Q: The target is the toxin HigB-2: MIIFETTVFTKIIHSLMPDDEYRLLQNHIIESPDTGELIKGSGGLRKVHWKLQGRGKRGGVRVIYYWAINDDQIFMLYEYPKSEQENLTHEQLSALKKLVESEFR

The starting design is a 94-residue minibinder: DIDIERISSELLKFEVSRVADADPKIGKKLRKIGRKVGRMFYKKYKKKKYKSEYDRIKSILKFVKNYFEEKGIEVTENDFIFVFSVVRDYIDAQ

Co-folded model of the target and the binder:
């Protein structure tokens, strides 16, 4: 299995968690690629909640990814701290749907 | 068969973060190959100018593909893409 990242994802993830914690997040998704909840109407986007070590409930990060089952590939697309927003904005979701449609459909 | 055109388009938009294969020895071998091929590519093409990043990615992918074919090494598409990422990182670090 190979993990890809968007440039946006790569840039932000380093500010949210240490590299060793990000590797644990990667391991979690690799072991259970279907762990993320499917976002309805998205064409396959998944959302998973990751609790940051030592942060409690407010230290959570939401990670948006796509699992290309037939290619054995994971695409890390976007992430945000739960403290900053509860859900994707309409604009964020629309942009991610367009990305899925152009790259995976 | 490896579709260089499709892979070039994908690699223009996404970066390889990790290969999670079962055998760590395979990952080590592929990194060694990538560094070797990176040195070969850089030495041969360091002064070449490309029309676009897409053309540069495609050129590197073809070089990696030819290396594996010449050596008779069979690789999965994902391992091939990983080796490309090691080659590109080597070239960009020079």
């Amino acid at each position: 299995m190979i993990i890809f990242e968007t440039t946006v994802f790569t840039k932000i993830i380093h500010s949210l968690m240490p590299d060793d914690e990000y590797r644990l997040l990667q391991n979690h998704i690799i072991e259970s690629p279907d762990t993320g909840e499917l976002i309805k109407g998205s064409g396959g986007l998944r959302k998973v909640h990751w609790k940051l070590q030592g942060r409690g409930k407010r230290g959570g990060v939401r990670v948006i990814y796509y699992w290309a089952i037939n290619d054995d590939q994971i695409f890390m697309l976007y992430e945000y701290p739960k403290s900053e927003q509860e859900n994707l904005t309409h604009e964020q979701l629309s942009a991610l749907k367009k990305l899925v449609e152009s790259e995976f459909r | 068969d490896i579709d260089i055109e499709r892979i070039s388009s994908e690699l223009l938009k996404f970066e390889v973060s990790r290969v999670a294969d079962a055998d760590p020895k395979i990952g080590k071998k592929l990194r060694k190959i990538g560094r070797k091929v990176g040195r070969m590519f850089y030495k041969k093409y360091k002064k070449k100018k490309y029309k676009s990043e897409y053309d540069r990615i495609k050129s590197i992918l073809k070089f990696v593909k030819n290396y594996f074919e010449e050596k008779g090494i069979e690789v999965t598409e994902n391992d091939f893409i990983f080796v490309f990422s090691v080659v590109r990182d080597y070239i960009d670090a020079q």

How does it sit?

A: Every structure and binding outcome here is computed, not measured. The binder's first strand pairs with the target strand around I3, while its first and fourth helices cover target I2, F4 and F75. Each round mutates the template, meaning the best design so far.

Q: True or false: A20L is predicted to bind less tightly than the template.

A: False; predicted binding is roughly equal, so the template stays. At this strand position, either residue makes a backbone hydrogen bond to target M1 and touches target I30.

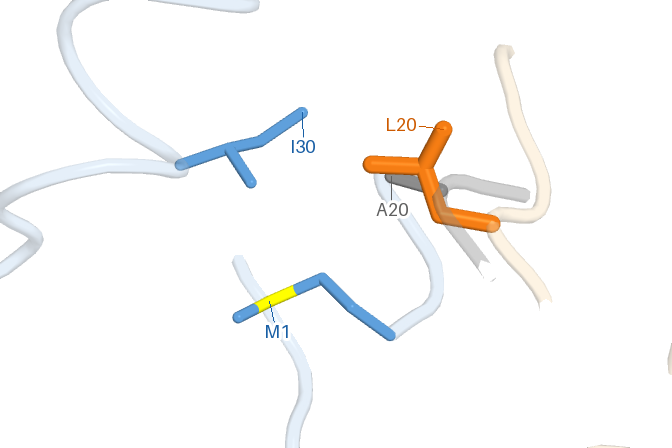
A20L beside target M1 and I30, with the old side chain gray, the new one orange and target residues blue. Dashes in these pictures mark polar contacts in a single prediction; the text follows the consensus of the predictions, so the two can differ.

Q: Is V16W an improvement?

A: No, it's predicted to be a large step backward. The binder's loop valine rests on target F4, whereas the tryptophan variant cannot be placed reliably, perhaps for lack of room.

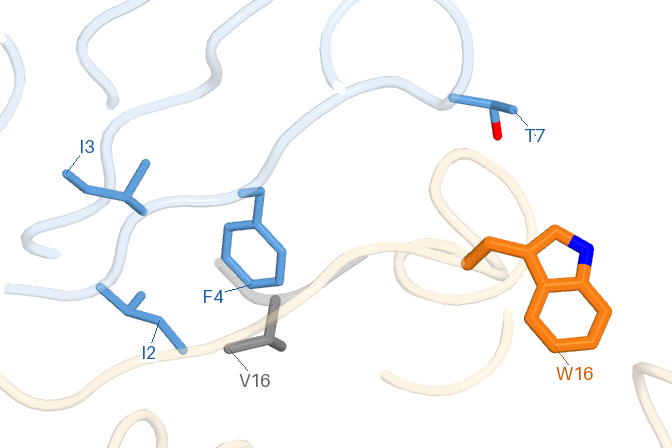
V16W laid onto the template's pose, with target I2, I3, F4 and T7.

Q: How would binding shift with R18V?

A: It is expected to weaken. This strand arginine pairs with the backbone of target I3 and reaches a target helix, hydrogen-bonding to Q26 and N27. Valine only grazes target R23, probably lacking the reach and polar tip to do more.

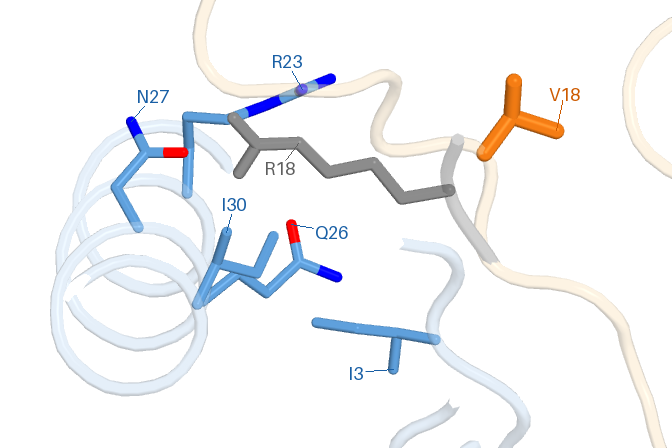
R18V with target I3, R23, Q26, N27 and I30.

Q: Is E15L expected to bind less well?

A: Yes, much weaker binding is predicted. The loop glutamate makes a backbone hydrogen bond to target E5, and with leucine no dependable pose emerges. Leucine could make that bond too, so the contacts don't explain this.

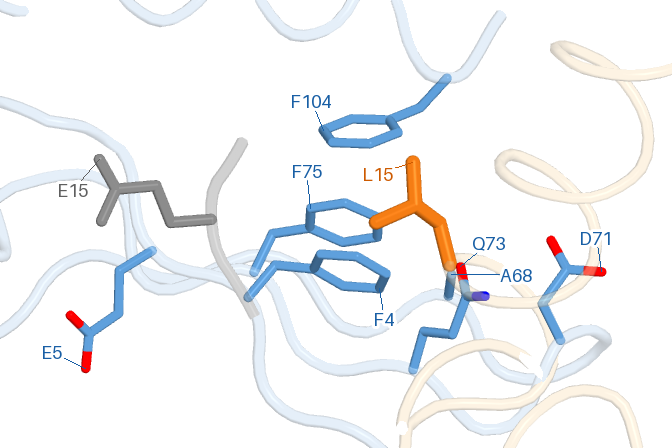
E15L laid onto the template's pose, with target residues including F4, E5 and F75.

Q: In which direction does N78L push binding?

A: Sharply downward, by prediction. This fourth-helix asparagine lies against target I2 and hydrogen-bonds to target Q73 and the D71 backbone. Leucine's side chain cannot form those bonds, which may be why its pose is uncertain.

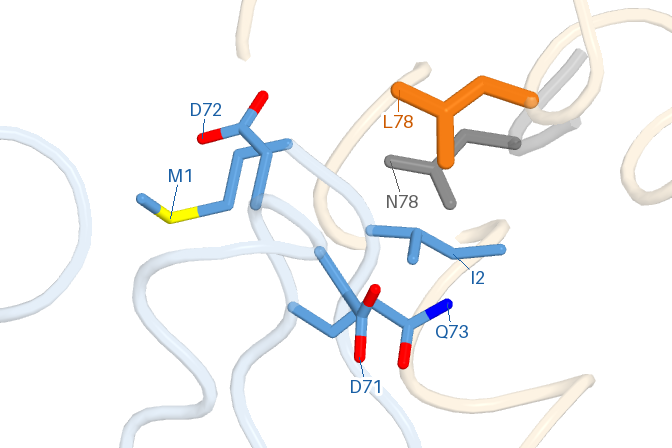
N78L laid onto the template's pose, near target I2, D71 and Q73.

Q: Does F14I strengthen or weaken the complex?

A: It greatly weakens the modelled complex. From the first helix, phenylalanine nestles among target F4, T6, F75 and E103. Isoleucine gives no trustworthy pose, suggesting that a shorter, branched chain cannot replace the flat ring.

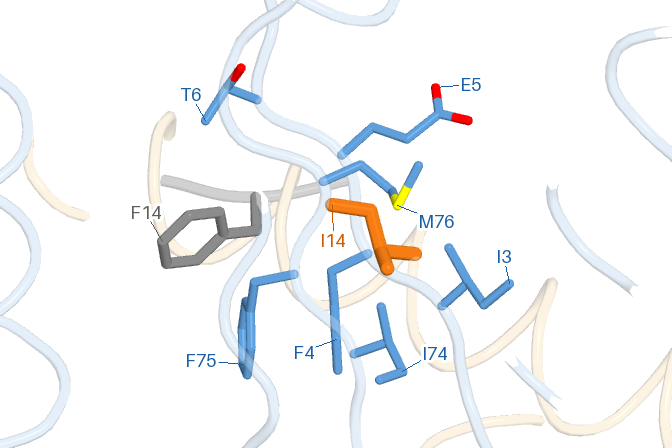
F14I laid onto the template's pose, near target F4, T6 and F75.

Q: True or false: E10L is predicted to bind less tightly.

A: False; it is predicted to bind far more tightly, and becomes the template. This first-helix glutamate touches target F75, while leucine touches both F75 and F4. Binder F14 also gains target L77. Those aromatic rings probably prefer a hydrocarbon neighbour to a charge.

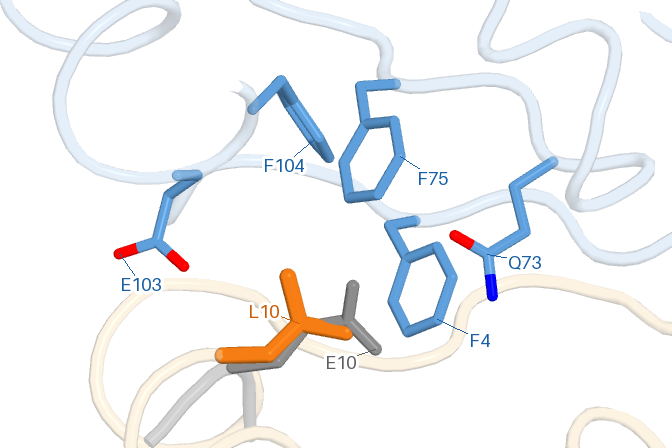
E10L with target F4, Q73, F75, E103 and F104.

Q: Is D21H an improvement over that template?

A: Yes, a predicted improvement, and it is carried forward. Neither residue at this strand position holds a steady target contact, and binder F14 loses target L77, so the contacts leave the gain unexplained.

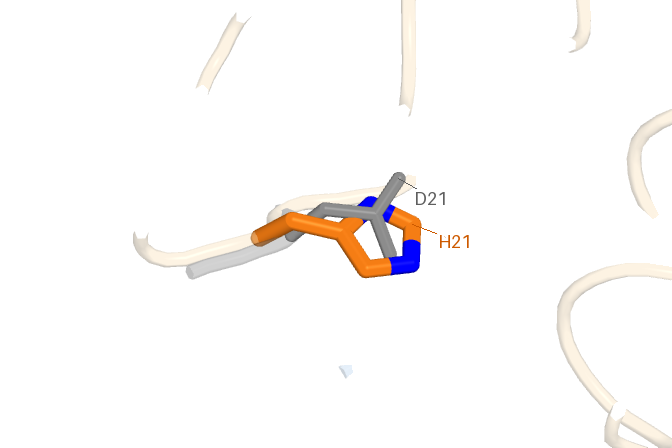
D21H, with no target residue close enough to draw.

Q: How would binding shift if the binder took on V19H?

A: It would likely weaken, the prediction says. This strand valine only brushes target M1 and I2. Histidine instead meets target D19, R23 and Q26, hydrogen-bonding to D19, while binder R18 loses its bonds to target I3 and Q26. The new contacts seem to pull the strand out of place.

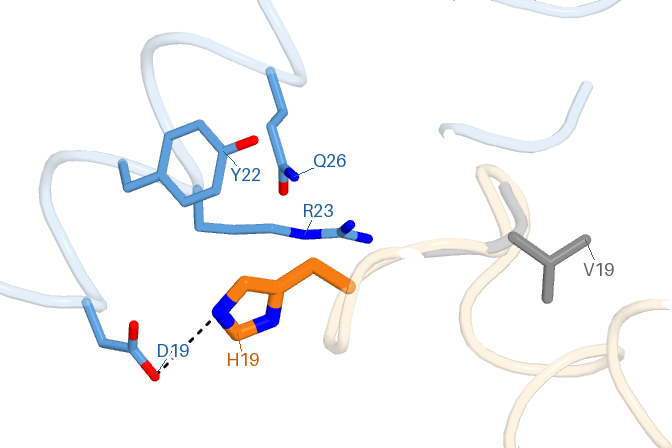
V19H near target D19, R23 and Q26, with the old binder laid onto the new pose.

Q: Is weaker binding expected from N78W?

A: Yes, far weaker binding is predicted. Tryptophan keeps target I2 and a bond to the target D72 backbone, and adds target M1, but gives up the hydrogen bonds to target D71 and Q73. As with leucine, hydrophobic bulk appears a poor substitute for the small amide.

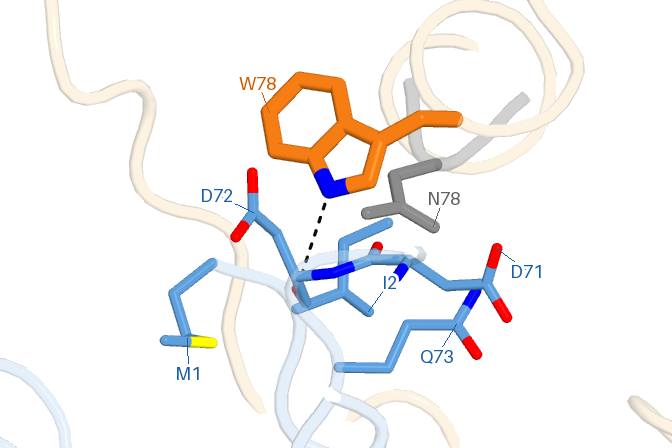
N78W with target M1, I2, D71, D72 and Q73.

Q: Which way does S17I push binding?

A: Steeply downward, in the prediction. Isoleucine keeps this strand position's backbone pairing with target I3 and adds target Y22, but loses serine's hydrogen bonds to target E5 and Q26. A bulky nonpolar group may fit badly between those polar neighbours.

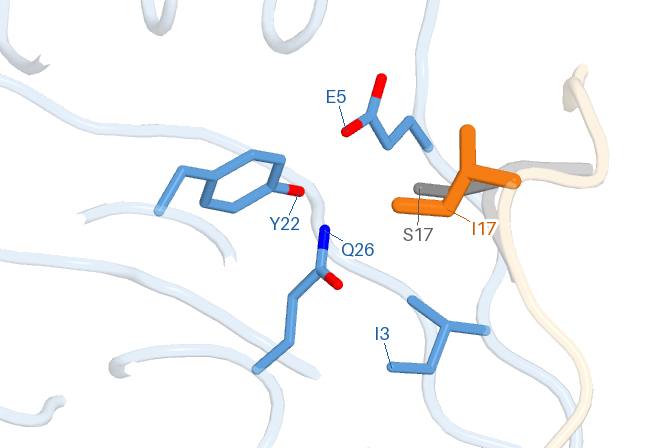
S17I with target I3, E5, Y22 and Q26.

Q: Does R18N strengthen or weaken the complex?

A: It is predicted to weaken it. Asparagine sustains none of arginine's contacts with the target strand and helix, and binder A20 lets go of target M1 and I30. Alongside the valine round, this suggests that length matters and polarity alone is not enough.

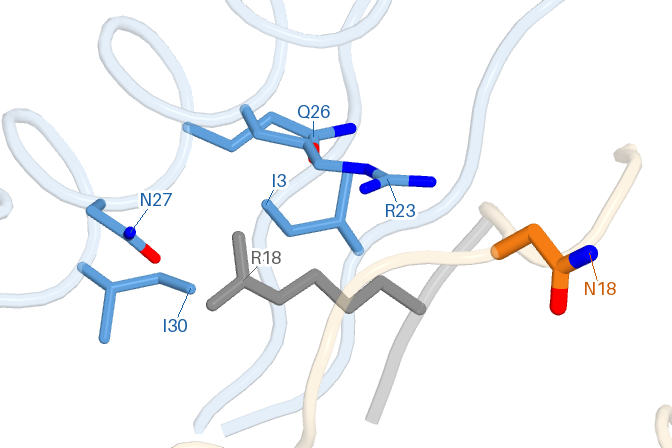
R18N with target I3, R23, Q26, N27 and I30.

Q: True or false: F82M is expected to bind less tightly than the template.

A: True, its computed binding is weaker. This fourth-helix phenylalanine only skims target I2, and methionine has no lasting contact. Binder V16 also loses target I2, and binder K13 its hydrogen bond to target S102, so the ring may brace the binding surface.

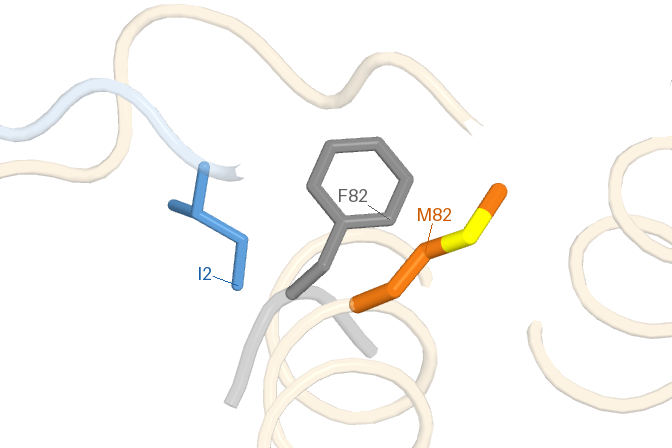
F82M beside target I2.

Q: Is F82L an improvement?

A: No, it's a predicted step backward. Leucine loses the same contacts as methionine, although binder E77 gains a hydrogen bond to target Q73. The ring's size or shape seems to matter beyond its hydrophobicity.

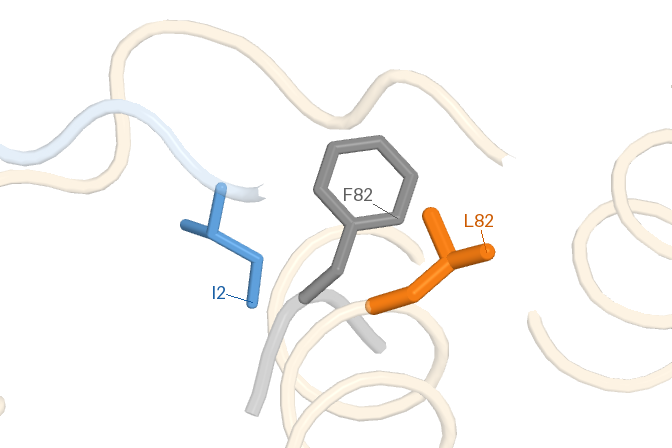
F82L beside target I2.

Q: How would binding shift with S17G?

A: It is predicted to strengthen, and the mutation joins the template. Serine's side-chain bonds disappear and the pose shifts, with glycine's backbone pairing to target E5 instead of I3. Binder R6 gains a salt bridge to target E103, binder L11 meets target F4, and binder K13 meets target L99. Meanwhile, binder F14 leaves target F4 and T6, and binder E15 leaves target E5. Glycine's small size and flexibility may let the strands settle into a better register.

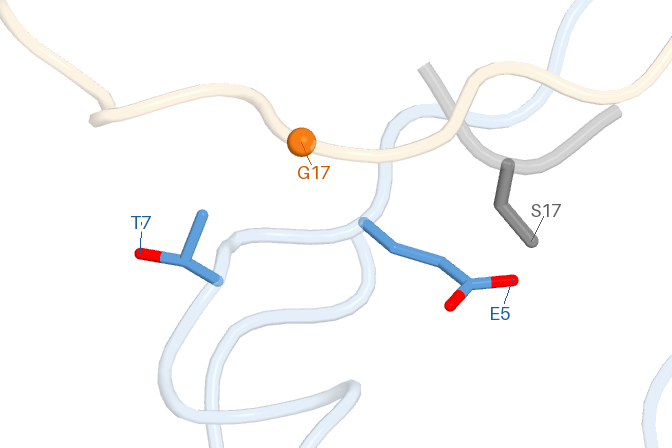
S17G near target E5 and T7, with the old binder laid onto the new pose.

Q: Would E15S be expected to bind less well?

A: No, comparable binding is predicted, and the template stays. Both residues make a backbone bond to target T7, though binder R6 loses its salt bridge and binder L10 loses target F4. This loop may simply prefer polar residues, but the leucine round starts from a different pose, which limits the comparison.

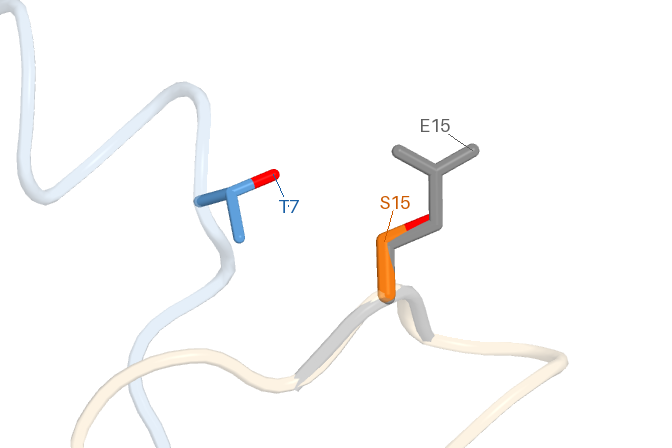
E15S beside target T7.

Q: In which direction does V19W push binding?

A: Far downward, as modelled. Valine now sits against target I2 and F4, whereas tryptophan, like histidine, goes to target D19 and R23. Binder F14 and E15 regain their earlier partners, and the recent gains at binder R6, L11 and K13 vanish. The large ring apparently undoes the shifted pose.

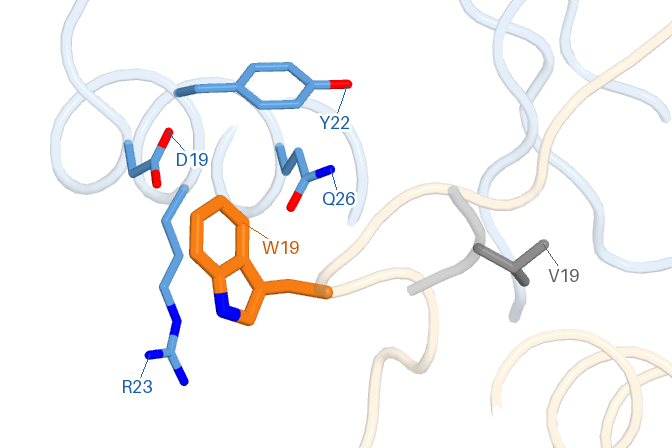
V19W near target D19, Y22, R23 and Q26, with the old binder laid onto the new pose.

Q: Which design ranks best overall?

A: E10L+S17G+D21H, predicted to bind far better than the start. Its sequence is: DIDIERISSLLLKFEVGRVAHADPKIGKKLRKIGRKVGRMFYKKYKKKKYKSEYDRIKSILKFVKNYFEEKGIEVTENDFIFVFSVVRDYIDAQ

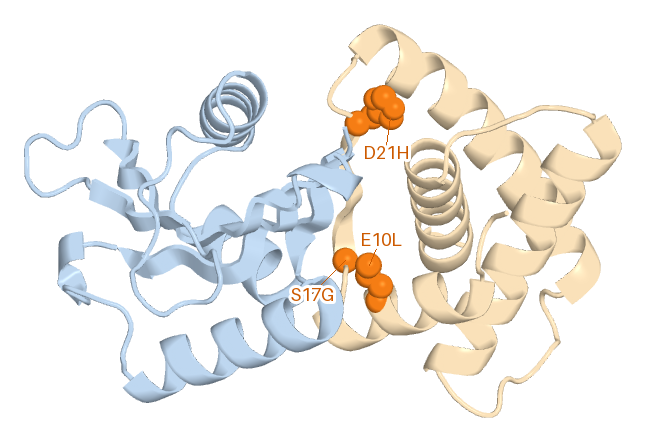
The final complex, with the target pale blue, the binder pale orange and the changes E10L+S17G+D21H as orange spheres.

Q: What does this target want from a binder?

A: The predictions favor backbone pairing along target M1 to T7, supplied by binder E15, G17, R18, A20 and A22. They also favor hydrophobic cover for target I2, F4 and F75: leucine at binder positions 10 and 11, phenylalanine at 14, compact valines at 16 and 19, and isoleucine at 81. Around that patch, binder N78 hydrogen-bonds to target D71 through Q73, and binder R6 and K13 form salt bridges with target E103.

On the binder, they prefer glycine at 17, histidine at 21 for unclear reasons, and a supporting phenylalanine at 82. Long arginine outranks shorter residues at 18 in the earlier pose, and forms a salt bridge with target E5 in the final one. They disfavor glutamate at binder position 10, leucine at 15, extra bulk at 16, 17 or 19, hydrophobic replacements at 78, and losing the ring at 14 or 82.